Mutating a minibinder against ribosomal protein bL25

The target is large ribosomal subunit protein bL25 from Thiotrichales: MANFVLKAEKREDLGTGASRRLRRAGKIPAVIYGGEKEAVSVLLDHDKVLHSTEDKAFFSSEITLDIDGKQEKVIIKALQRHPYKVKLIHADFMRV

The starting binder is a 65-residue, three-helix design: SRVLMDKFREITQAAMRGEISNREAARRLRALAVEAEGDPYARRQVKSMYRLAQAAVRQEEREAQ

Structure prediction before any mutation:
């Protein structure tokens, strides 16, 4: 019954750039790979992902990613957390 | 193979953390694609990410002007 939906914004690079005034705060980078599609790099809203992880079902459920208006079904494969803060660093999702 | 996909994830994550440059990520992904000969699934994923890393390098070069 858990139904996770996350919005994602496609990005053109792989790395987390240095912080800039134009870079939106509160995003985490992620990569989506697998299936019969090419891998893509995206940004997600940090607080929404963090809130979703408070439900342990998030780690065992299909997640719907809305990538610039296109929906994909994924599972989370990796999540890196900050060693000192309640903060997520990056995530990997695999298409199902 | 699991080993190849683990290497793929390690390279990708290092680039996302900023531990390696996009150019270095592209170099490592190209080498991994050669290693993945005979594993079409892994090779497809690696080559797809390689293209993304190359696009990122081209973007950085444009912004450096």

The site on the target spans strands carrying P29, V31, Y33, H90 and D92, a loop from R11 to G15, and another from G34 to A39. Every structure and outcome described here is a computed prediction, and none comes from a laboratory measurement. All mutations are in the binder, and each candidate is built from and compared with the running best. At first this is the starting design, which has no reliably predicted position on the target.

1. Q: What does S48→F, in helix 3, do? A: It is predicted to impair binding and is dropped. A small polar side chain becomes a bulky aromatic one, but neither version is placed well enough for contacts to explain the loss.

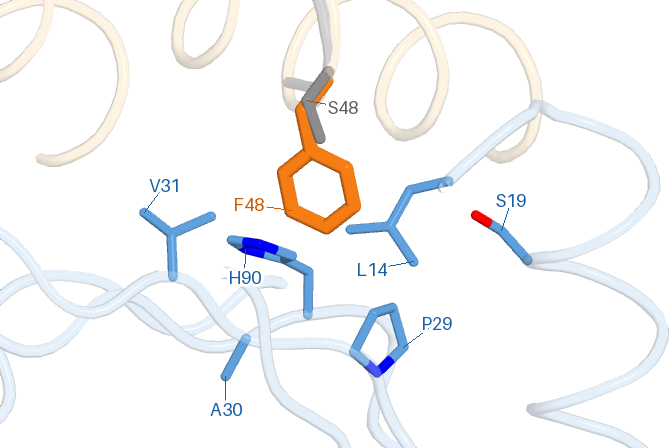
S48→F is shown with the old binder laid onto the new pose, the old side chain gray, the new one orange, and target residues including L14, P29, V31 and H90 blue. In every panel, a dashed line is a polar contact in that particular model; the text follows the consensus of the predictions, so the two can differ.

2. Q: How does R44→Y, also in helix 3, fare? A: The modelled interaction gets weaker, so arginine stays. The swap trades a flexible positive side chain for a neutral ring. With the docking uncertain before and after, the cause is unknown.

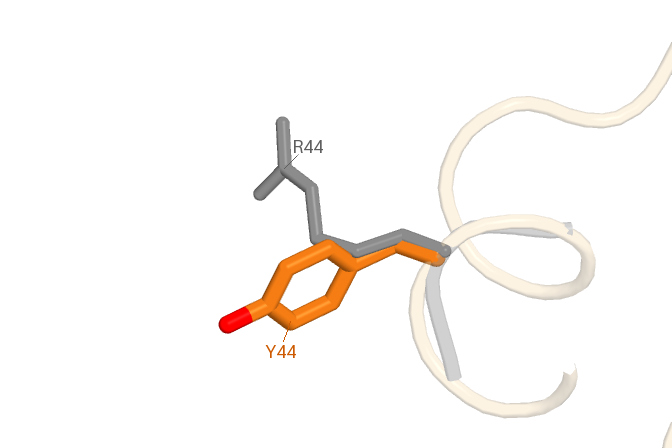
R44→Y is shown in overlay, with no target residue near enough to draw.

3. Q: What follows from A25→T/Q45→Y, in helices 2 and 3? A: Predicted binding declines, and the pair is discarded. Both mutations add bulk, but no dependable interface emerges and their effects cannot be separated.

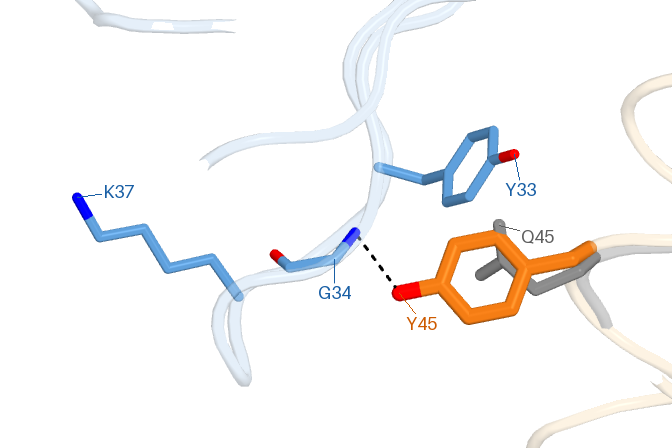
Q45→Y is overlaid beside target Y33, G34 and K37.

4. Q: Does R51→K in helix 3 make a difference? A: Predicted binding is about the same, and the running best stands. Lysine preserves the positive charge, and the binder's placement remains unresolved.

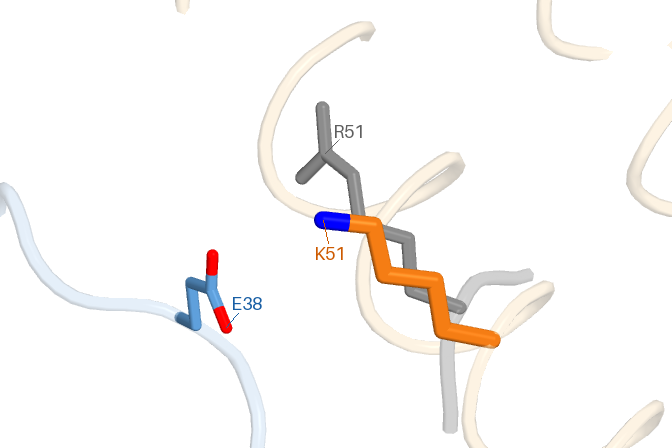
R51→K appears with target E38.

5. Q: What about Q59→T, near the end of helix 3? A: The modelled interaction hardly changes, so the mutation is not kept. Threonine is shorter and branched, though still polar, and neither version yields trustworthy contacts.

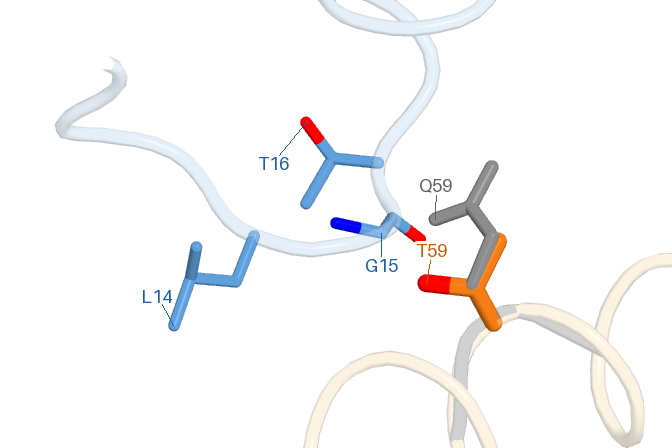
Q59→T is overlaid near target L14, G15 and T16.

6. Q: How does R17→K/R62→K, in helices 1 and 3, compare? A: It leaves predicted binding roughly level and is set aside. Both swaps conserve charge, and the binder still has no settled position.

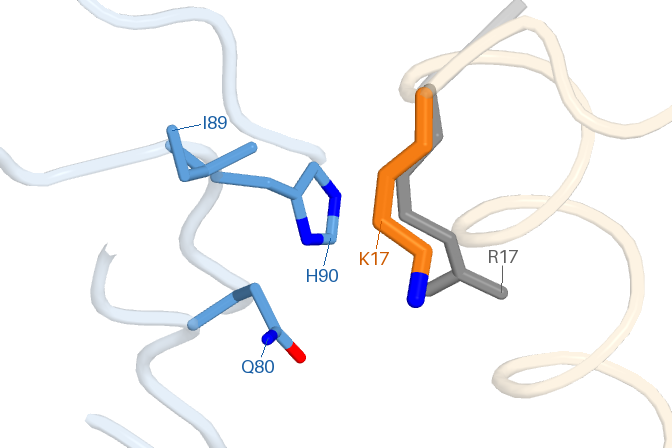
R17→K is drawn with target Q80, I89 and H90.

7. Q: What is the effect of M49→F in helix 3? A: The modelled interaction weakens, and the starting design remains the running best. A rigid ring may be harder to accommodate than flexible methionine, but there are no reliable contacts to confirm this.

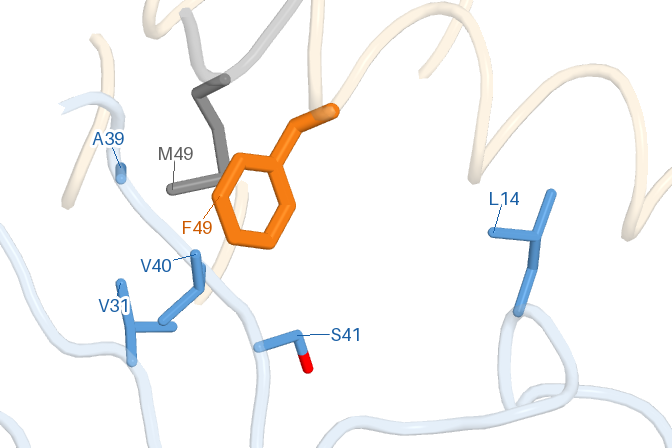
M49→F appears among target L14, V31, A39, V40 and S41.

8. Q: What happens with the charge reversal R51→E in helix 3? A: It is predicted to improve binding greatly and becomes the running best. The binder now takes up a well-defined position, yet its E51 makes no persistent contact with the target. The contacts therefore do not explain the gain, and the effect may be indirect.

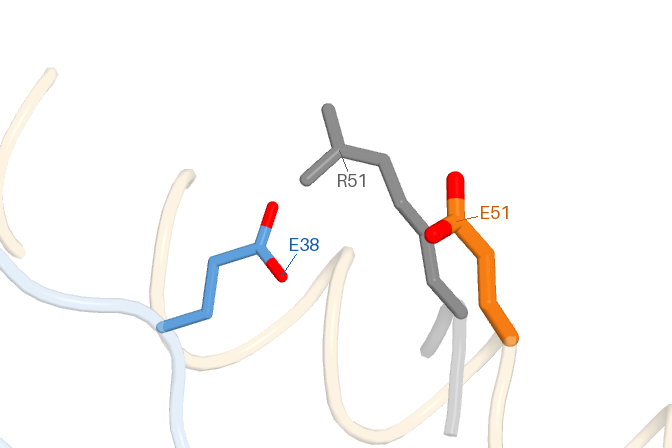
R51→E is shown with target E38.

9. Q: How does L52→W/A55→D, in helix 3, fare? A: The modelled interaction gets much weaker, and the pair is rejected. Binder L52 had nestled against target E12, D13, L14 and S41, while binder A55 had no lasting partner; now the whole placement is uncertain. Tryptophan may be too large for that niche, or aspartate may be unwelcome near an acidic loop, but this candidate cannot distinguish the two.

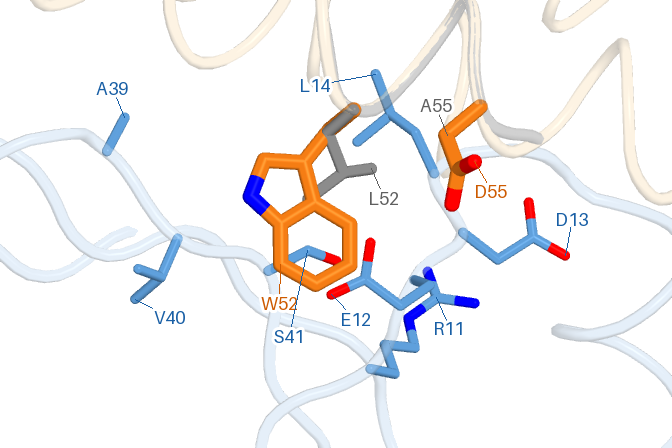
L52→W/A55→D is overlaid on the earlier pose near target E12, D13, L14 and S41.

10. Q: What does F8→H/R17→P do in helix 1? A: It is predicted to impair binding severely and is dropped. In the running best, binder F8 rests on target V31 and Y33, and binder R17 lies against target H90. The candidate no longer docks convincingly. Histidine makes a hydrophobic contact more polar and proline can distort a helix, so either could be responsible.

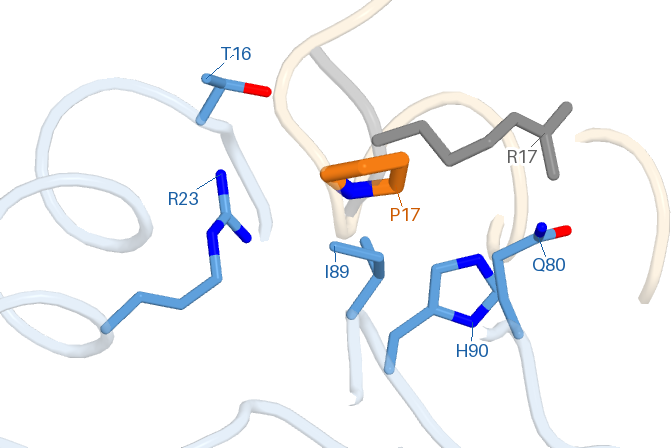
R17→P is overlaid on the earlier pose near target T16, R23, Q80, I89 and H90.

11. Q: And F8→L on its own? A: Predicted binding falls sharply, so phenylalanine stays. Leucine is also hydrophobic, yet the defined binding arrangement disappears. This suggests that the patch formed by target V31 and Y33 needs the size or flat face of the phenyl ring, beyond greasiness alone.

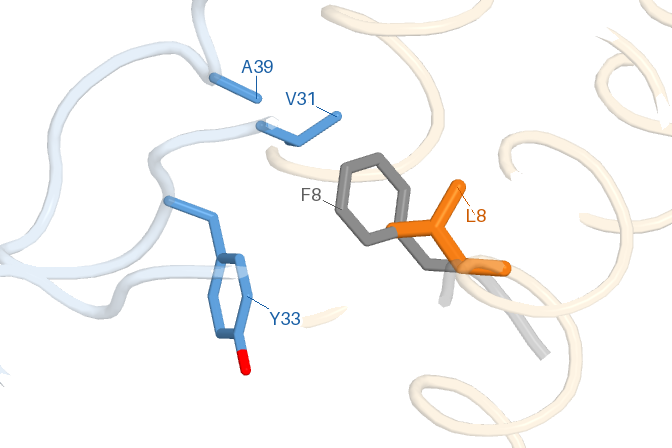
F8→L is drawn with target V31, Y33 and A39.

12. Q: What comes of S48→A in helix 3? A: The modelled interaction gets stronger, and the mutation is carried forward. Serine had touched target E38 and hydrogen-bonded to the backbone of target A39. Alanine gives up that bond but fits against both residues. Binder Q45 also gains packing with target A39, while binder M49 loses its contact with target L14. A small, helix-favoring side chain plausibly lets helix 3 sit more snugly on this loop.

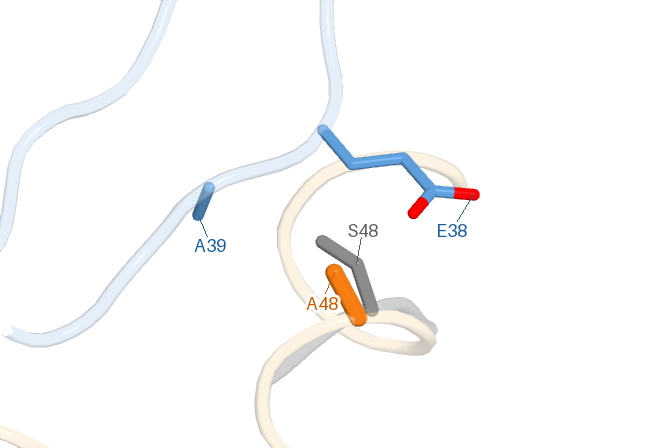
S48→A appears beside target E38 and A39.

13. Q: How does Q45→N, in helix 3, compare? A: It is predicted to impair binding heavily and is not kept. Binder Q45 had leaned on target Y33 and A39 and hydrogen-bonded to the backbone of target G34, K37 and A39. With asparagine, the docking becomes unreliable. The same amide on a chain one carbon shorter probably cannot span that network, on which this particular design seems to depend.

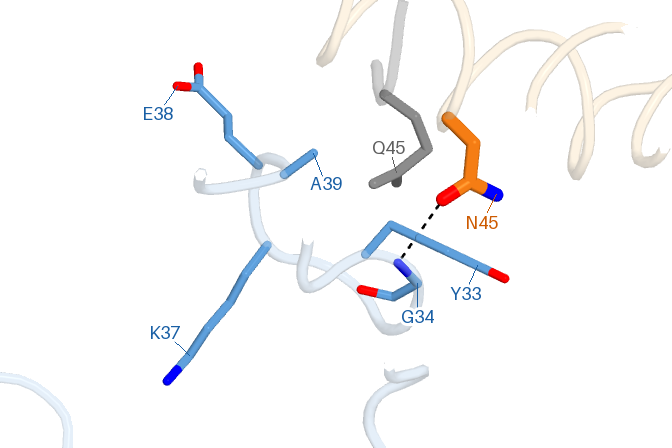
Q45→N is shown with target Y33, G34, K37, E38 and A39.

14. Q: What does E51→R/Q59→R, in helix 3, do? A: The pair is predicted to improve binding and becomes the running best. Neither old residue had a regular partner. Now binder R51 forms a salt bridge with target E38, while binder R59 lies along target E12 and hydrogen-bonds to its backbone. Long positive side chains seem to suit these acidic loops, though neither mutation can be credited alone. Position 51 is back to its starting residue, so the glutamate from candidate 8 is not needed in this setting.

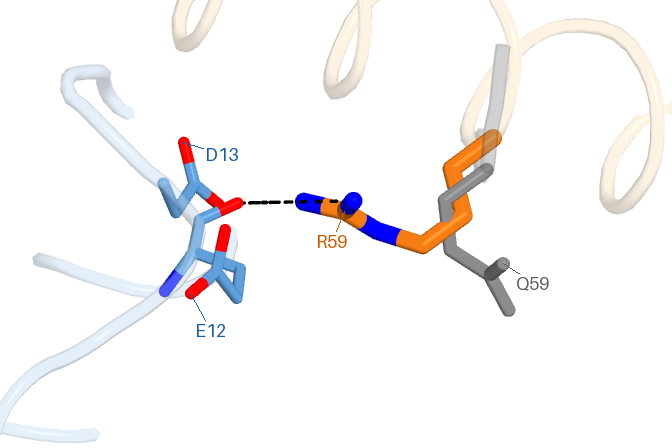
Q59→R is drawn beside target E12 and D13.

15. Q: What follows from G18→Y/A48→V, in the loop after helix 1 and in helix 3? A: The modelled interaction becomes far weaker, and both mutations are discarded. Binder G18 had only grazed target T16, and binder A48 had sat against target E38 and A39; the candidate has no clear placement. Crowding at position 48 would agree with the results for phenylalanine and alanine there, but replacing a flexible loop glycine with tyrosine could also be the cause.

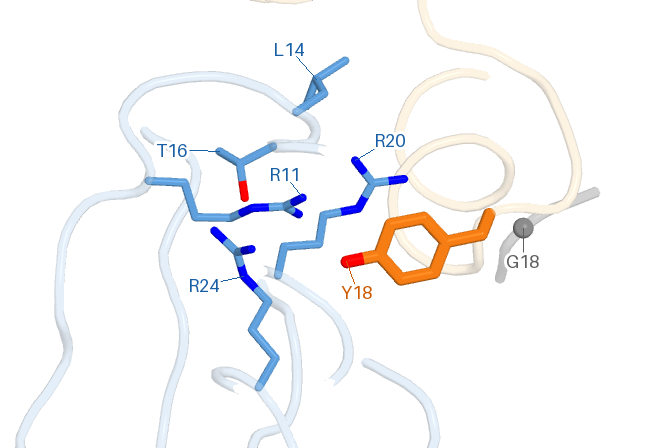
G18→Y appears with target R11, L14, T16, R20 and R24.

16. Q: How does Y41→E/Q45→N, in helix 3, fare? A: Predicted binding is about unchanged, and the running best stays. Binder Y41 had touched target G34, whereas glutamate finds no steady partner. Binder N45 keeps the packing and backbone hydrogen bond at target A39 but lacks glutamine's links to target Y33, G34 and K37. Binder R44 also loses its hydrogen bond to the backbone of target E36, and binder A48 its contact with target A39. These losses do not explain why asparagine is tolerated here, unlike in candidate 13; binder R51, R59 or E41 may compensate.

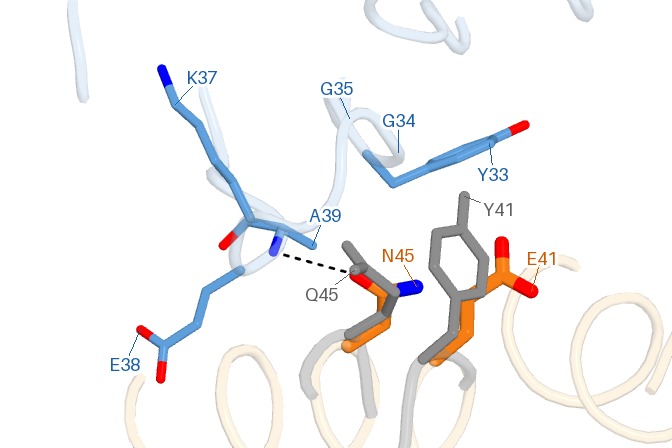
Y41→E/Q45→N is shown near target Y33, G34, K37 and A39.

17. Q: What is the effect of E19→L/Q45→K, in the loop after helix 1 and in helix 3? A: Binding is expected to suffer greatly, so the pair is dropped. Binder E19 had merely brushed target T16, while binder Q45 had bonded to the backbone of target G34, K37 and A39. No dependable interface remains. Lysine cannot both donate and accept hydrogen bonds as an amide does, which makes it a plausible cause, but the leucine is not tested separately.

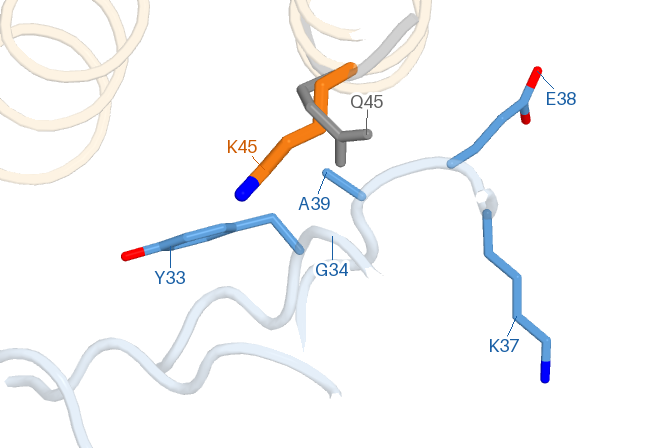
Q45→K is overlaid on the earlier pose beside target Y33, G34, K37, E38 and A39.

18. Q: What does T12→L do in helix 1? A: The modelled interaction gets weaker, and threonine is retained. Leucine keeps threonine's contact with target L14 and also reaches target V31. However, binder F8 loses its hold on that same V31, and binder R44 loses its packing and salt bridge with target E36. The larger side chain appears to win its new contact by displacing more useful ones.

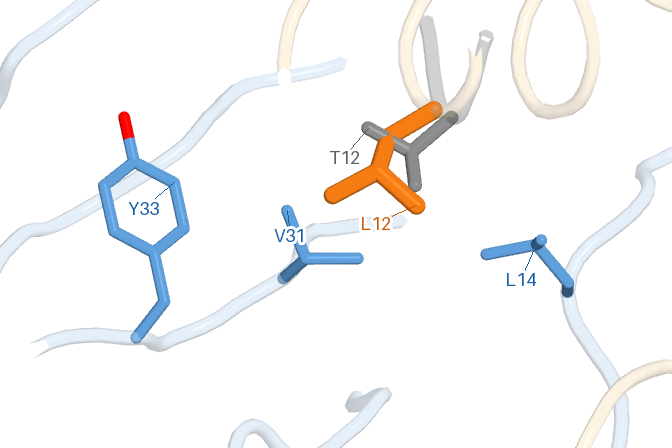
T12→L is drawn with target L14, V31 and Y33.

The best design overall is candidate 14: SRVLMDKFREITQAAMRGEISNREAARRLRALAVEAEGDPYARRQVKAMYRLAQAAVRREEREAQ

It differs from the start by S48→A/Q59→R, since position 51 changes and then reverts. Its predicted binding is far stronger than that of the starting design, and its interface is modelled with confidence.

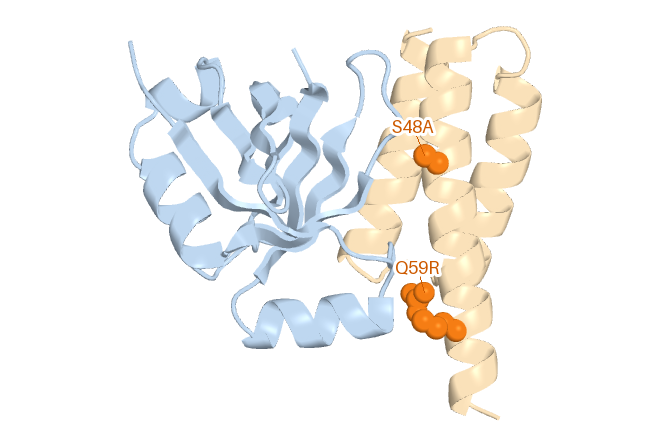
The final complex is shown with the target pale blue, the binder pale orange, and the side chains changed by S48→A/Q59→R as orange spheres.

What does this target want from a binder? On its strands, the predictions favor well-fitted hydrophobic side chains, most clearly a phenylalanine at binder position 8 against target V31 and Y33. Binder M5, M16 and M49 extend this cover, while binder T12 and L52 meet target L14. Nearby, binder Q13 and R17 hydrogen-bond to target D92 and H90, respectively. Several of these roles rest on the modelled structure alone.

Along the target loop from G34 to A39, the predictions favor glutamine at binder position 45, with the reach to bond to the backbone, and a small alanine at 48. At the acidic edges they favor arginine: binder R44 and R51 pair with target E36 and E38, and binder R59 reaches the backbone of target E12. The preferred charge at 51, however, seems to depend on the rest of the sequence.

The predictions disfavor leucine at binder positions 8 and 12, and asparagine at 45 is tolerated in only one of the settings tried. Aromatic residues at 44, 48 and 49 lower predicted binding in the starting design. Paired mutations give less certain warnings against histidine at 8, proline at 17, large hydrophobic residues at 18 and 19, tyrosine or lysine at 45, valine at 48, tryptophan at 52 and aspartate at 55.